# An antibody Fv against a TraK domain-containing protein

The target was a TraK domain-containing protein from Gammaproteobacteria.

Target sequence: TAVADAVWTGNHLKMVRFAVENKTLSALNIRESDFWQPGTRAVMFSQPASQLLAGACMDVYVIRDGEGN

Starting Fv, numbered sequentially along each chain: VH: QVQLQESGPGLVKPSETLSLTCTVSGGSISDYFWSWIRQPPGKGLEWIGYIFDRGYIEYNPSLKSRVTISVDTAKNQFSLNLNSVTAADTAVYYCAREANLYDELPFNTKRIAVWGQGTPVTVSS VL: DIVMTQSPLSLPVTPGEPASMSCRSSQSLLNIFGNNRLDWYLQKPGQSPQLLIYLVSNRFSGVSDRFSGSGSGTNFTLKISRVEAEDVGVYYCMQSMGENETFGPGTKVDIK

Predicted structure:
Amino acid sequence: TAVADAVWTGNHLKMVRFAVENKTLSALNIRESDFWQPGTRAVMFSQPASQLLAGACMDVYVIRDGEGN
Amino acid sequence: QVQLQESGPGLVKPSETLSLTCTVSGGSISDYFWSWIRQPPGKGLEWIGYIFDRGYIEYNPSLKSRVTISVDTAKNQFSLNLNSVTAADTAVYYCAREANLYDELPFNTKRIAVWGQGTPVTVSS
Amino acid sequence: DIVMTQSPLSLPVTPGEPASMSCRSSQSLLNIFGNNRLDWYLQKPGQSPQLLIYLVSNRFSGVSDRFSGSGSGTNFTLKISRVEAEDVGVYYCMQSMGENETFGPGTKVDIK
């Protein structure tokens, strides 16, 4: 699963941290491109990985346009 | 509706660089994955790579040392350069848009719904 | 690294009859979000590929309900309930579980 659990907001950008946890009994794939969507400017994994092992956690930081209004 | 059109020379000499441009009309080039896919004569499809608006790039590992994909937002175009070509690079080259537009973040799924018409490229002396 | 295979490579069909084809991957296509990253494309003669089915079983806009997809993990199936002449072409499965997207070799559907 992936849950947004922190947000940092600036005038033009925001950063969202996703807490990602593999709650299954098998290693599962995770890929950076899954976090790129309209308005995304950068994505950073807390560790370099193409898989997340069973029961493991990681953070994913997404920097996006803030759409300041 | 978004339309994609490939352009570039149809004949390239061995050891030279293949350069193609995809022109995007009817929509913005920002905020999408822009892909190149090729198909050698009589064979299947091979993904070359994609770029997301200058912020994220991935290439097919077998081509990575020779390929560059770039975006020109002012011209609403993206491009492919493939260095040091050989006869094995003869193919129809497609540009395409991959989009994550219709689902929740990060649960969107990228898919290739818009394709160009394809442009044949022959590598020959 | 994920190898995709398809069977049969050639599928002769009779219009009005059902057709079925399979796609296998060398690794599970299940991602962290619970989606199997398997799409199906059709390339009709002389045309660019077109998206038919995404995420195993979701028909893309405008695709006939004669097409259905199923499967999970490493085994996937595309079915056509009643083949029409316009269904002729090569059907490719594609994985997007890894960043390196790969297509299967294709199943060529032709009228007997």
């Amino acid at each position: 699963t992936a849950v947004a659990d922190a947000v940092w907001t600036g005038n033009h950008l925001k950063m969202v941290r996703f807490a990602v946890e593999n709650k299954t009994l098998s290693a599962l794939n995770i890929r950076e491109s899954d976090f790129w969507q309209p308005g995304t400017r950068a994505v950073m994994f807390s560790q370099p990985a193409s898989q997340l092992l069973a029961g493991a956690c990681m953070d994913v930081y997404v920097i996006r346009d803030g759409e300041g209004n | 509706q978004v339309q994609l059109q490939e352009s570039g020379p149809g004949l390239v000499k061995p050891s030279e660089t293949l350069s193609l441009t995809c022109t995007v009309s009817g929509g913005s080039i920002s905020d999408y994955f822009w892909s190149w896919i090729r198909q050698p004569p009589g064979k299947g499809l091979e993904w070359i790579g994609y770029i997301f608006d200058r912020g994220y790039i991935e290439y097919n590992p077998s081509l990575k040392s020779r390929v560059t994909i770039s975006v020109d937002t002012a011209k609403n175009q993206f491009s492919l350069n493939l260095n040091s070509v050989t006869a094995a690079d003869t193919a129809v080259y497609y540009c395409a848009r991959e989009a994550n537009l219709y689902d929740e973040l990060p649960f969107n799924t990228k898919r290739i719904a818009v394709w160009g018409q394809g442009t044949p490229v022959t590598v020959s002396s | 690294d994920i190898v995709m295979t398809q069977s049969p490579l050639s599928l002769p069909v009779t219009p009005g009859e059902p057709a079925s084809m399979s796609c296998r991957s060398s690794q599970s296509l299940l991602n962290i979000f619970g989606n199997n990253r398997l799409d199906w494309y059709l390339q009709k003669p002389g045309q660019s590929p077109q998206l038919l089915i995404y995420l195993v079983s979701n028909r893309f806009s405008g695709v006939s309900d004669r097409f259905s997809g199923s499967g999970s993990g490493t085994n996937f199936t595309l079915k056509i309930s009643r083949v029409e002449a316009e269904d002729v072409g090569v059907y490719y499965c594609m994985q997007s579980m890894g960043e390196n997207e790969t297509f299967g070799p294709g199943t060529k559907v032709d009228i007997k």

All the structures and binding effects here came from computation, and none was measured.

## The heavy loops and target Trp36

The first mutant was heavy Phe52Tyr, and its predicted affinity was lower. In CDR-H2, the phenylalanine had rested against target Trp36 and Gln37. With tyrosine, no reliable binding pose emerged, perhaps because there was little room for an added hydroxyl. The starting design remained the current lead.

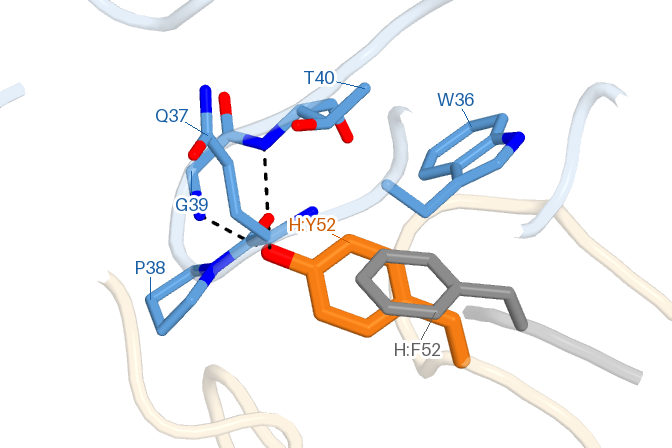
Heavy Phe52Tyr near target Trp36 and Gln37, with the old side chain gray, the new one orange and the target's residues blue. These views use one predicted model apiece and draw its polar contacts as dashes; only those that persist from model to model count as bonds in the text.

Heavy Asn108Phe + light Ser96Trp was strongly disfavored by the calculation. Heavy Asn108 had only grazed target Gln37, while the backbone of light Ser96 hydrogen-bonded to target Arg31. The mutant could not be placed with confidence. Either large ring might have crowded the interface, but the pair did not reveal which.

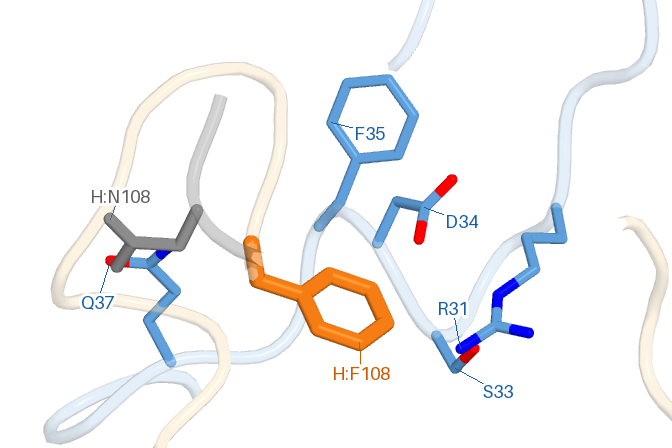
Heavy Asn108Phe, laid onto the earlier pose, near target Gln37 and Phe35.

With heavy Tyr56Val, predicted affinity decreased sharply. This CDR-H2 tyrosine had lain across target Glu32, Ser33 and Trp36, and the valine mutant had no dependable pose. Something in the tyrosine's reach or chemistry seemed to matter.

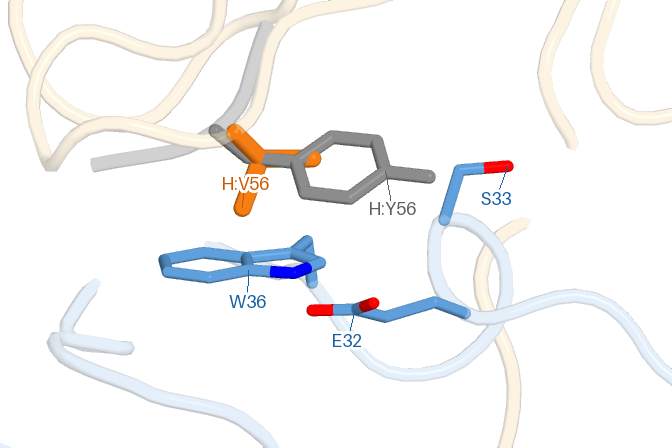
Heavy Tyr56Val, laid onto the earlier pose, beside target Glu32, Ser33 and Trp36.

Heavy Phe33Val + heavy Leu101Ile also gave a much lower predicted affinity, and the binding mode became uncertain. Heavy Phe33, in CDR-H1, had pressed against target Ser33 and Trp36, whereas heavy Leu101 had no lasting contact. The missing ring was the likelier cause, although neither swap was tested alone.

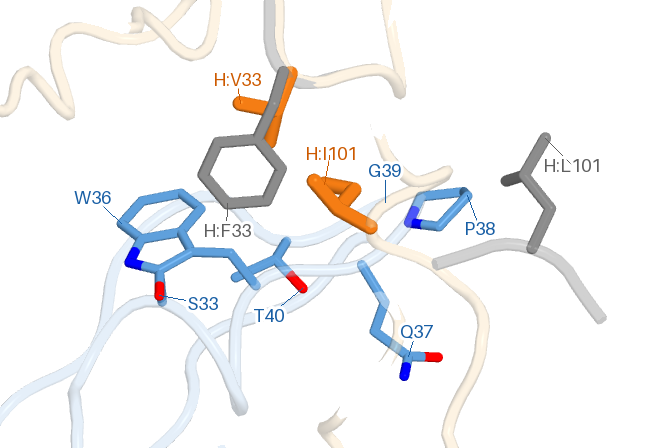
Heavy Leu101Ile + heavy Phe33Val, laid onto the earlier pose, near target Ser33, Trp36 and Gln37.

## The target stretch from Leu28 to Ser33

For light Ile32Arg, predicted affinity decreased steeply. The CDR-L1 isoleucine had sat against target Asn22 and Leu28, with a backbone-to-backbone hydrogen bond to target Asn29. Arginine left no convincing pose, plausibly because a long, charged side chain suited this partly hydrophobic spot poorly.

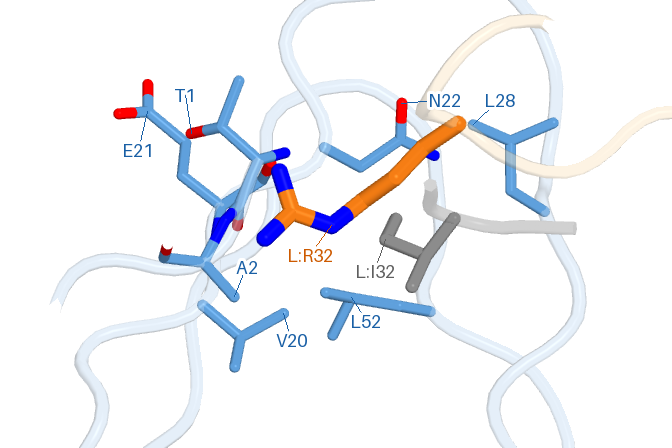
Light Ile32Arg, laid onto the earlier pose, among target Val20, Asn22, Leu28 and Leu52.

Next came heavy Tyr56Phe, which the calculation strongly disfavored. Phenylalanine retained the ring that had covered target Glu32, Ser33 and Trp36, yet the pose was again unresolved. That pointed to a role for the hydroxyl, which valine also lacked. The starting contacts showed no hydrogen bond from it to the target, so they left its role unexplained.

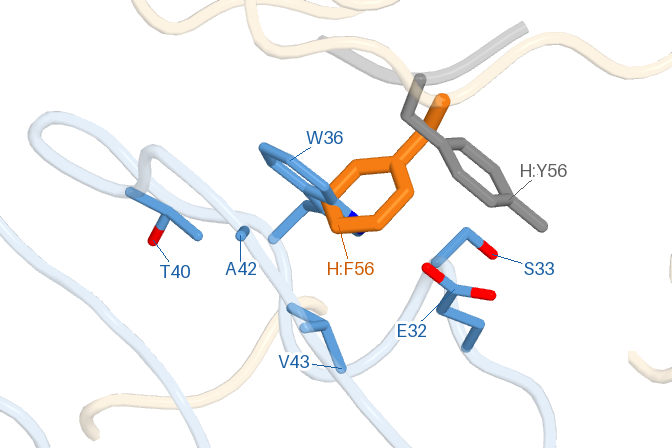
Heavy Tyr56Phe, laid onto the earlier pose, beside target Glu32, Ser33 and Trp36.

Predicted affinity was far lower for light Glu99Leu. This CDR-L3 glutamate had leaned on target Arg31 and hydrogen-bonded to the backbone of target Glu32 and Ser33, as well as to the Ser33 side chain. Leucine's side chain cannot accept hydrogen bonds, which probably explained why the mutant had no well-defined pose.

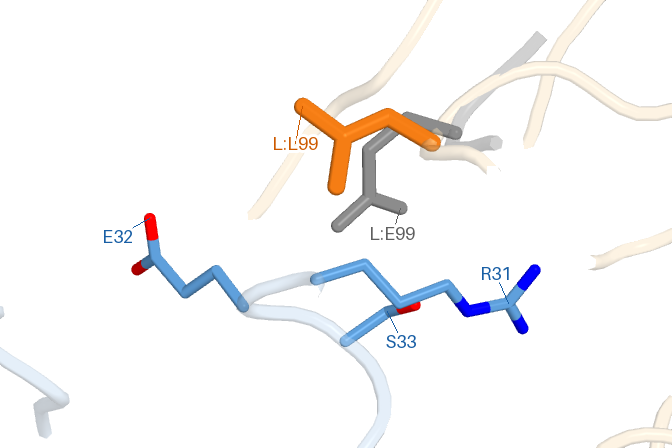
Light Glu99Leu, laid onto the earlier pose, facing target Arg31, Glu32 and Ser33.

With light Met97Val, predicted affinity increased. Both side chains touched target Asn29 from CDR-L3, but new contacts appeared in CDR-L1: light Leu30 formed a backbone-to-backbone hydrogen bond with that asparagine, and light Asn31 settled against it. The shorter valine may have let the neighboring loop come closer. This mutant became the current lead.

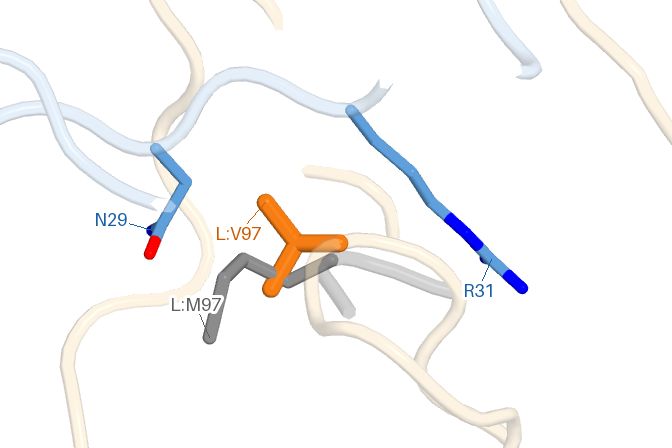
Light Met97Val next to target Asn29 and Arg31.

Heavy Lys110Arg + light Ile32Val was favored by the calculation. In CDR-H3, the lysine had sat near the like charge of target Arg31. Arginine still did, but its broader charged group added a hydrogen bond to target Ser33 and a salt bridge to target Asp34.

Light Val32, meanwhile, gave up target Asn22 but kept the backbone bond to target Asn29 and the hydrophobic contacts that isoleucine had by then made with target Val20, Leu28, Ile30 and Leu52. Neither swap could be credited alone, and both were carried forward.

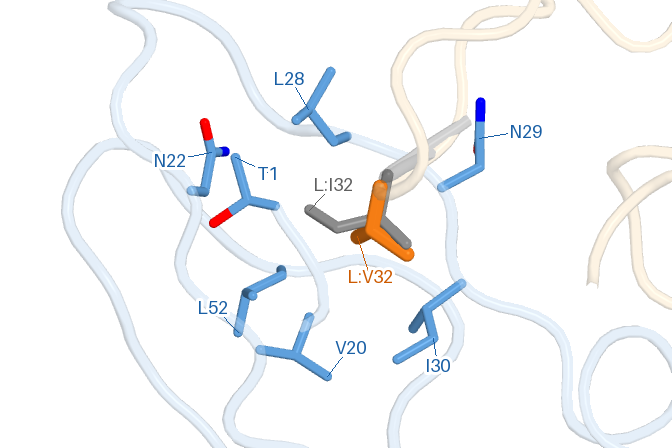
Light Ile32Val among target Val20, Leu28, Ile30 and Leu52.

The mutant light Leu30Phe + light Asn31Ala had a much lower predicted affinity than the current lead. Phenylalanine preserved the contact with target Leu28 and the backbone bonds to target Asn29, but alanine only brushed those residues, where light Asn31 had nestled against Asn29.

Light Val32 also lost target Leu52. Target Arg31 exchanged its bonds to heavy Tyr50 and Glu58 for contact with light Glu99, and light Arg37 gained a salt bridge to target Asp34. A looser CDR-L1 fit was one possible cause, with the blame unassigned between the swaps.

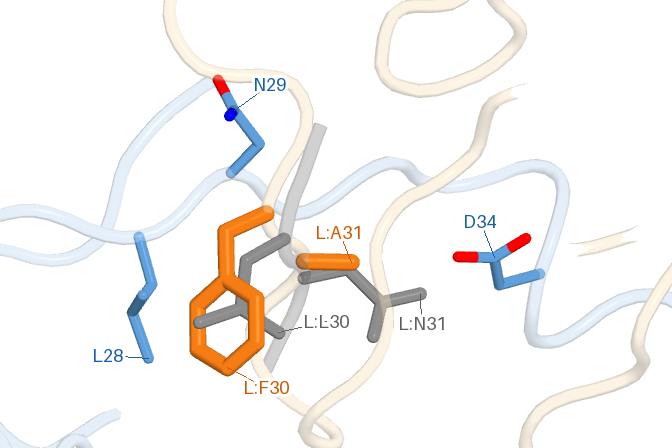
Light Leu30Phe + light Asn31Ala near target Leu28 and Asn29.

## CDR-H2 and CDR-L1

Heavy Gly55Arg decreased predicted affinity greatly. The glycine had made no steady contact, whereas arginine reached target Trp36, and heavy Tyr56 gained a hydrogen bond to target Glu32. However, target Arg31 lost heavy Tyr50 and Glu58, and light Ser28 lost its backbone bond to target Asn29. These mixed changes did not clearly explain the result. Glycine may have allowed a loop shape that arginine strained.

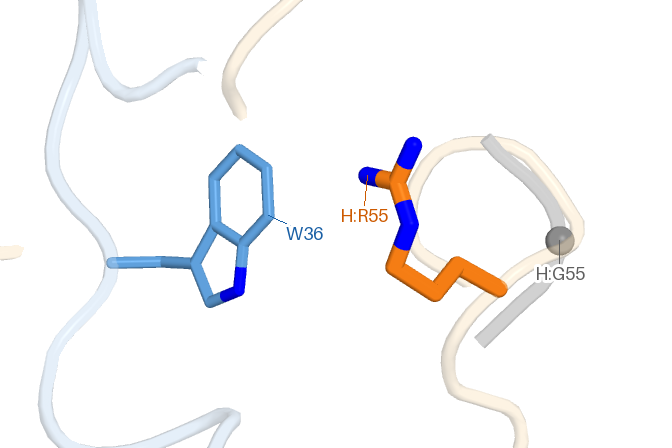
Heavy Gly55Arg beside target Trp36, with the old binder laid onto the new pose.

Heavy Phe52Asn left predicted affinity essentially unchanged. The ring's contacts with target Trp36 and Gln37 dwindled to a faint touch on Trp36, but heavy Arg54 moved against that tryptophan and may have compensated. This position apparently tolerated a smaller residue better than a larger one. The current lead kept its phenylalanine.

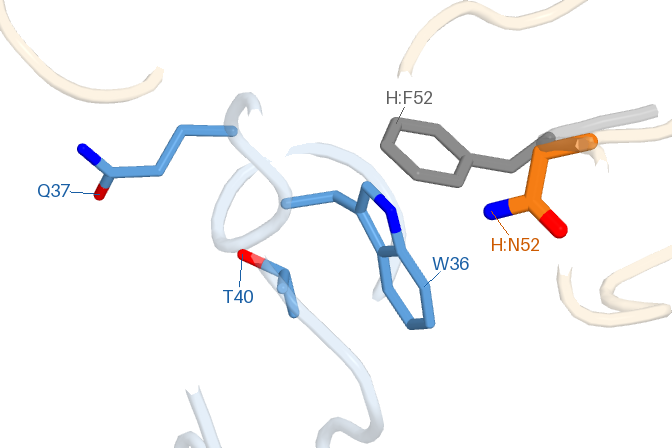
Heavy Phe52Asn near target Trp36, Gln37 and Thr40.

Predicted affinity was about the same with light Leu29Ile. Either isomer only skimmed target Asn29, so the swap probably had little to alter directly. Elsewhere, heavy Tyr56 bonded to the backbone of target Ser33, heavy Leu105 met target Gln37, and light Glu99 left target Ser50. The swap was not kept.

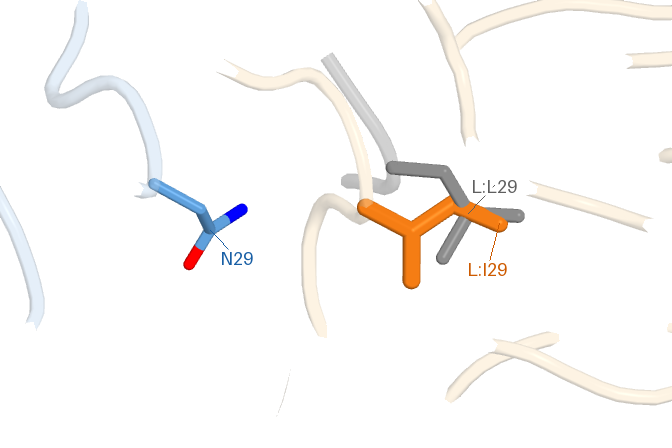
Light Leu29Ile near target Asn29.

The calculation heavily disfavored light Phe33Ile. This CDR-L1 ring had rested on target Ala2 and Phe35, and without it no trustworthy pose was found. Isoleucine is hydrophobic too, so a flat aromatic face seemed to matter beyond hydrophobicity alone.

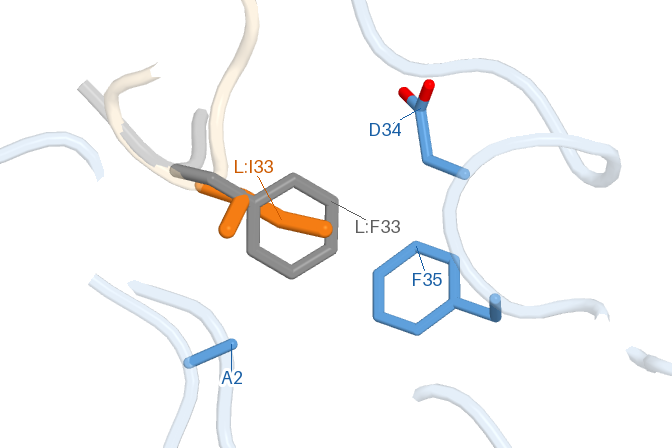
Light Phe33Ile near target Ala2, Asp34 and Phe35.

For heavy Phe52His + light Phe33Met, predicted affinity was far lower. The swaps replaced the phenyl rings facing target Trp36 and Gln37 on one side and target Ala2 and Phe35 on the other, and the pose became uncertain. The earlier single swaps made light Phe33 the stronger suspect, though the histidine could have contributed.

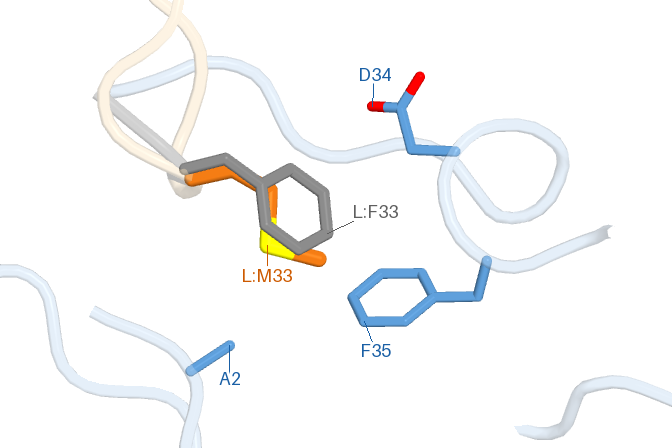
Light Phe33Met near target Ala2, Asp34 and Phe35.

## CDR-L3 and target Arg31

Heavy Arg54Glu + light Ser96Asp made no appreciable difference to predicted affinity. Neither residue at heavy position 54 held a steady contact. Light Asp96 kept the backbone bond to target Arg31 and added side-chain packing and a salt bridge there. But that arginine lost heavy Tyr50 and Glu58, and heavy Arg110 lost its salt bridge to target Asp34. Gains and losses may have cancelled, and the current lead stood.

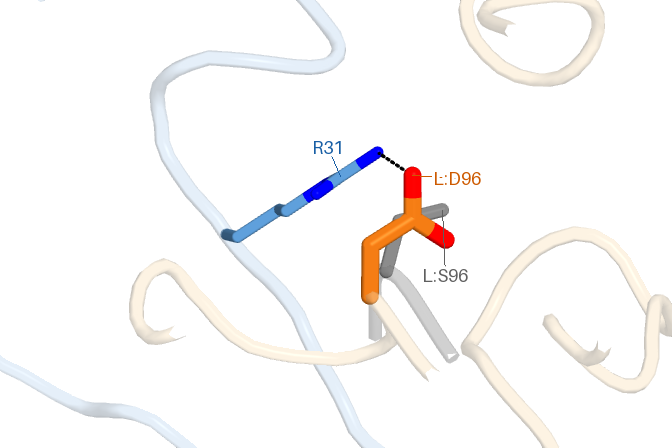
Light Ser96Asp beside target Arg31.

With light Gly98Ser, predicted affinity was higher, and the swap was kept. Serine made the same backbone bond to target Arg31 as glycine. Next door, light Glu99 left target Ser50, came against Arg31 and bonded to the backbone of target Glu32, while Arg31 again lost heavy Tyr50 and Glu58. Similar shifts had accompanied the previous mutant, so contacts alone did not explain the gain. Serine may have steadied the loop by restricting its backbone.

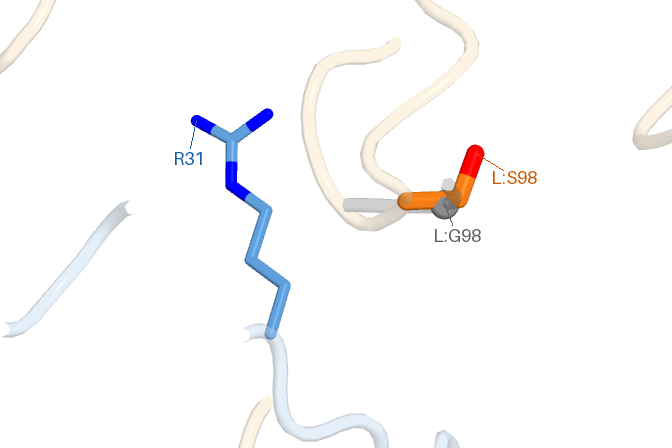
Light Gly98Ser beside target Arg31.

## The interface as a whole

The best design carried heavy Lys110Arg + light Ile32Val + light Met97Val + light Gly98Ser. Its predicted affinity was far higher than at the start, and its interface was modelled with moderate confidence.

Final Fv: VH: QVQLQESGPGLVKPSETLSLTCTVSGGSISDYFWSWIRQPPGKGLEWIGYIFDRGYIEYNPSLKSRVTISVDTAKNQFSLNLNSVTAADTAVYYCAREANLYDELPFNTRRIAVWGQGTPVTVSS VL: DIVMTQSPLSLPVTPGEPASMSCRSSQSLLNVFGNNRLDWYLQKPGQSPQLLIYLVSNRFSGVSDRFSGSGSGTNFTLKISRVEAEDVGVYYCMQSVSENETFGPGTKVDIK

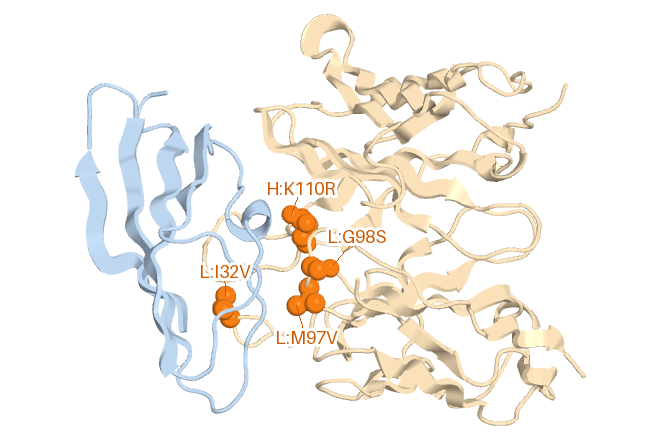
The whole final complex, with the target pale blue, the binder pale orange and the side chains that differ from the start as orange spheres.

The predictions favored aromatic side chains around the target's own rings: tyrosine specifically at heavy 56 and probably phenylalanine at heavy 33, both against target Ser33 and Trp36, and phenylalanine at light 33 against target Phe35. Heavy 52 accepted phenylalanine or asparagine.

Along target Leu28 to Ser33, they favored compact side chains and backbone hydrogen bonds: a small hydrophobic residue at light 32, valine at light 97 and serine at light 98. Target Glu32 and Ser33 called for a hydrogen-bond acceptor, supplied by light Glu99. Heavy Arg110 also bonded to target Ser33, although it was favored only as part of a pair and its salt bridge was absent from the final model.

The calculation argued against arginine at light 32 or heavy 55, tyrosine at heavy 52 and leucine at light 99, and against adding large rings at heavy 108 and light 96 together. A new contact or salt bridge did not by itself mean higher predicted affinity, so the designs it favored kept the aromatic and polar anchors and made modest changes around them.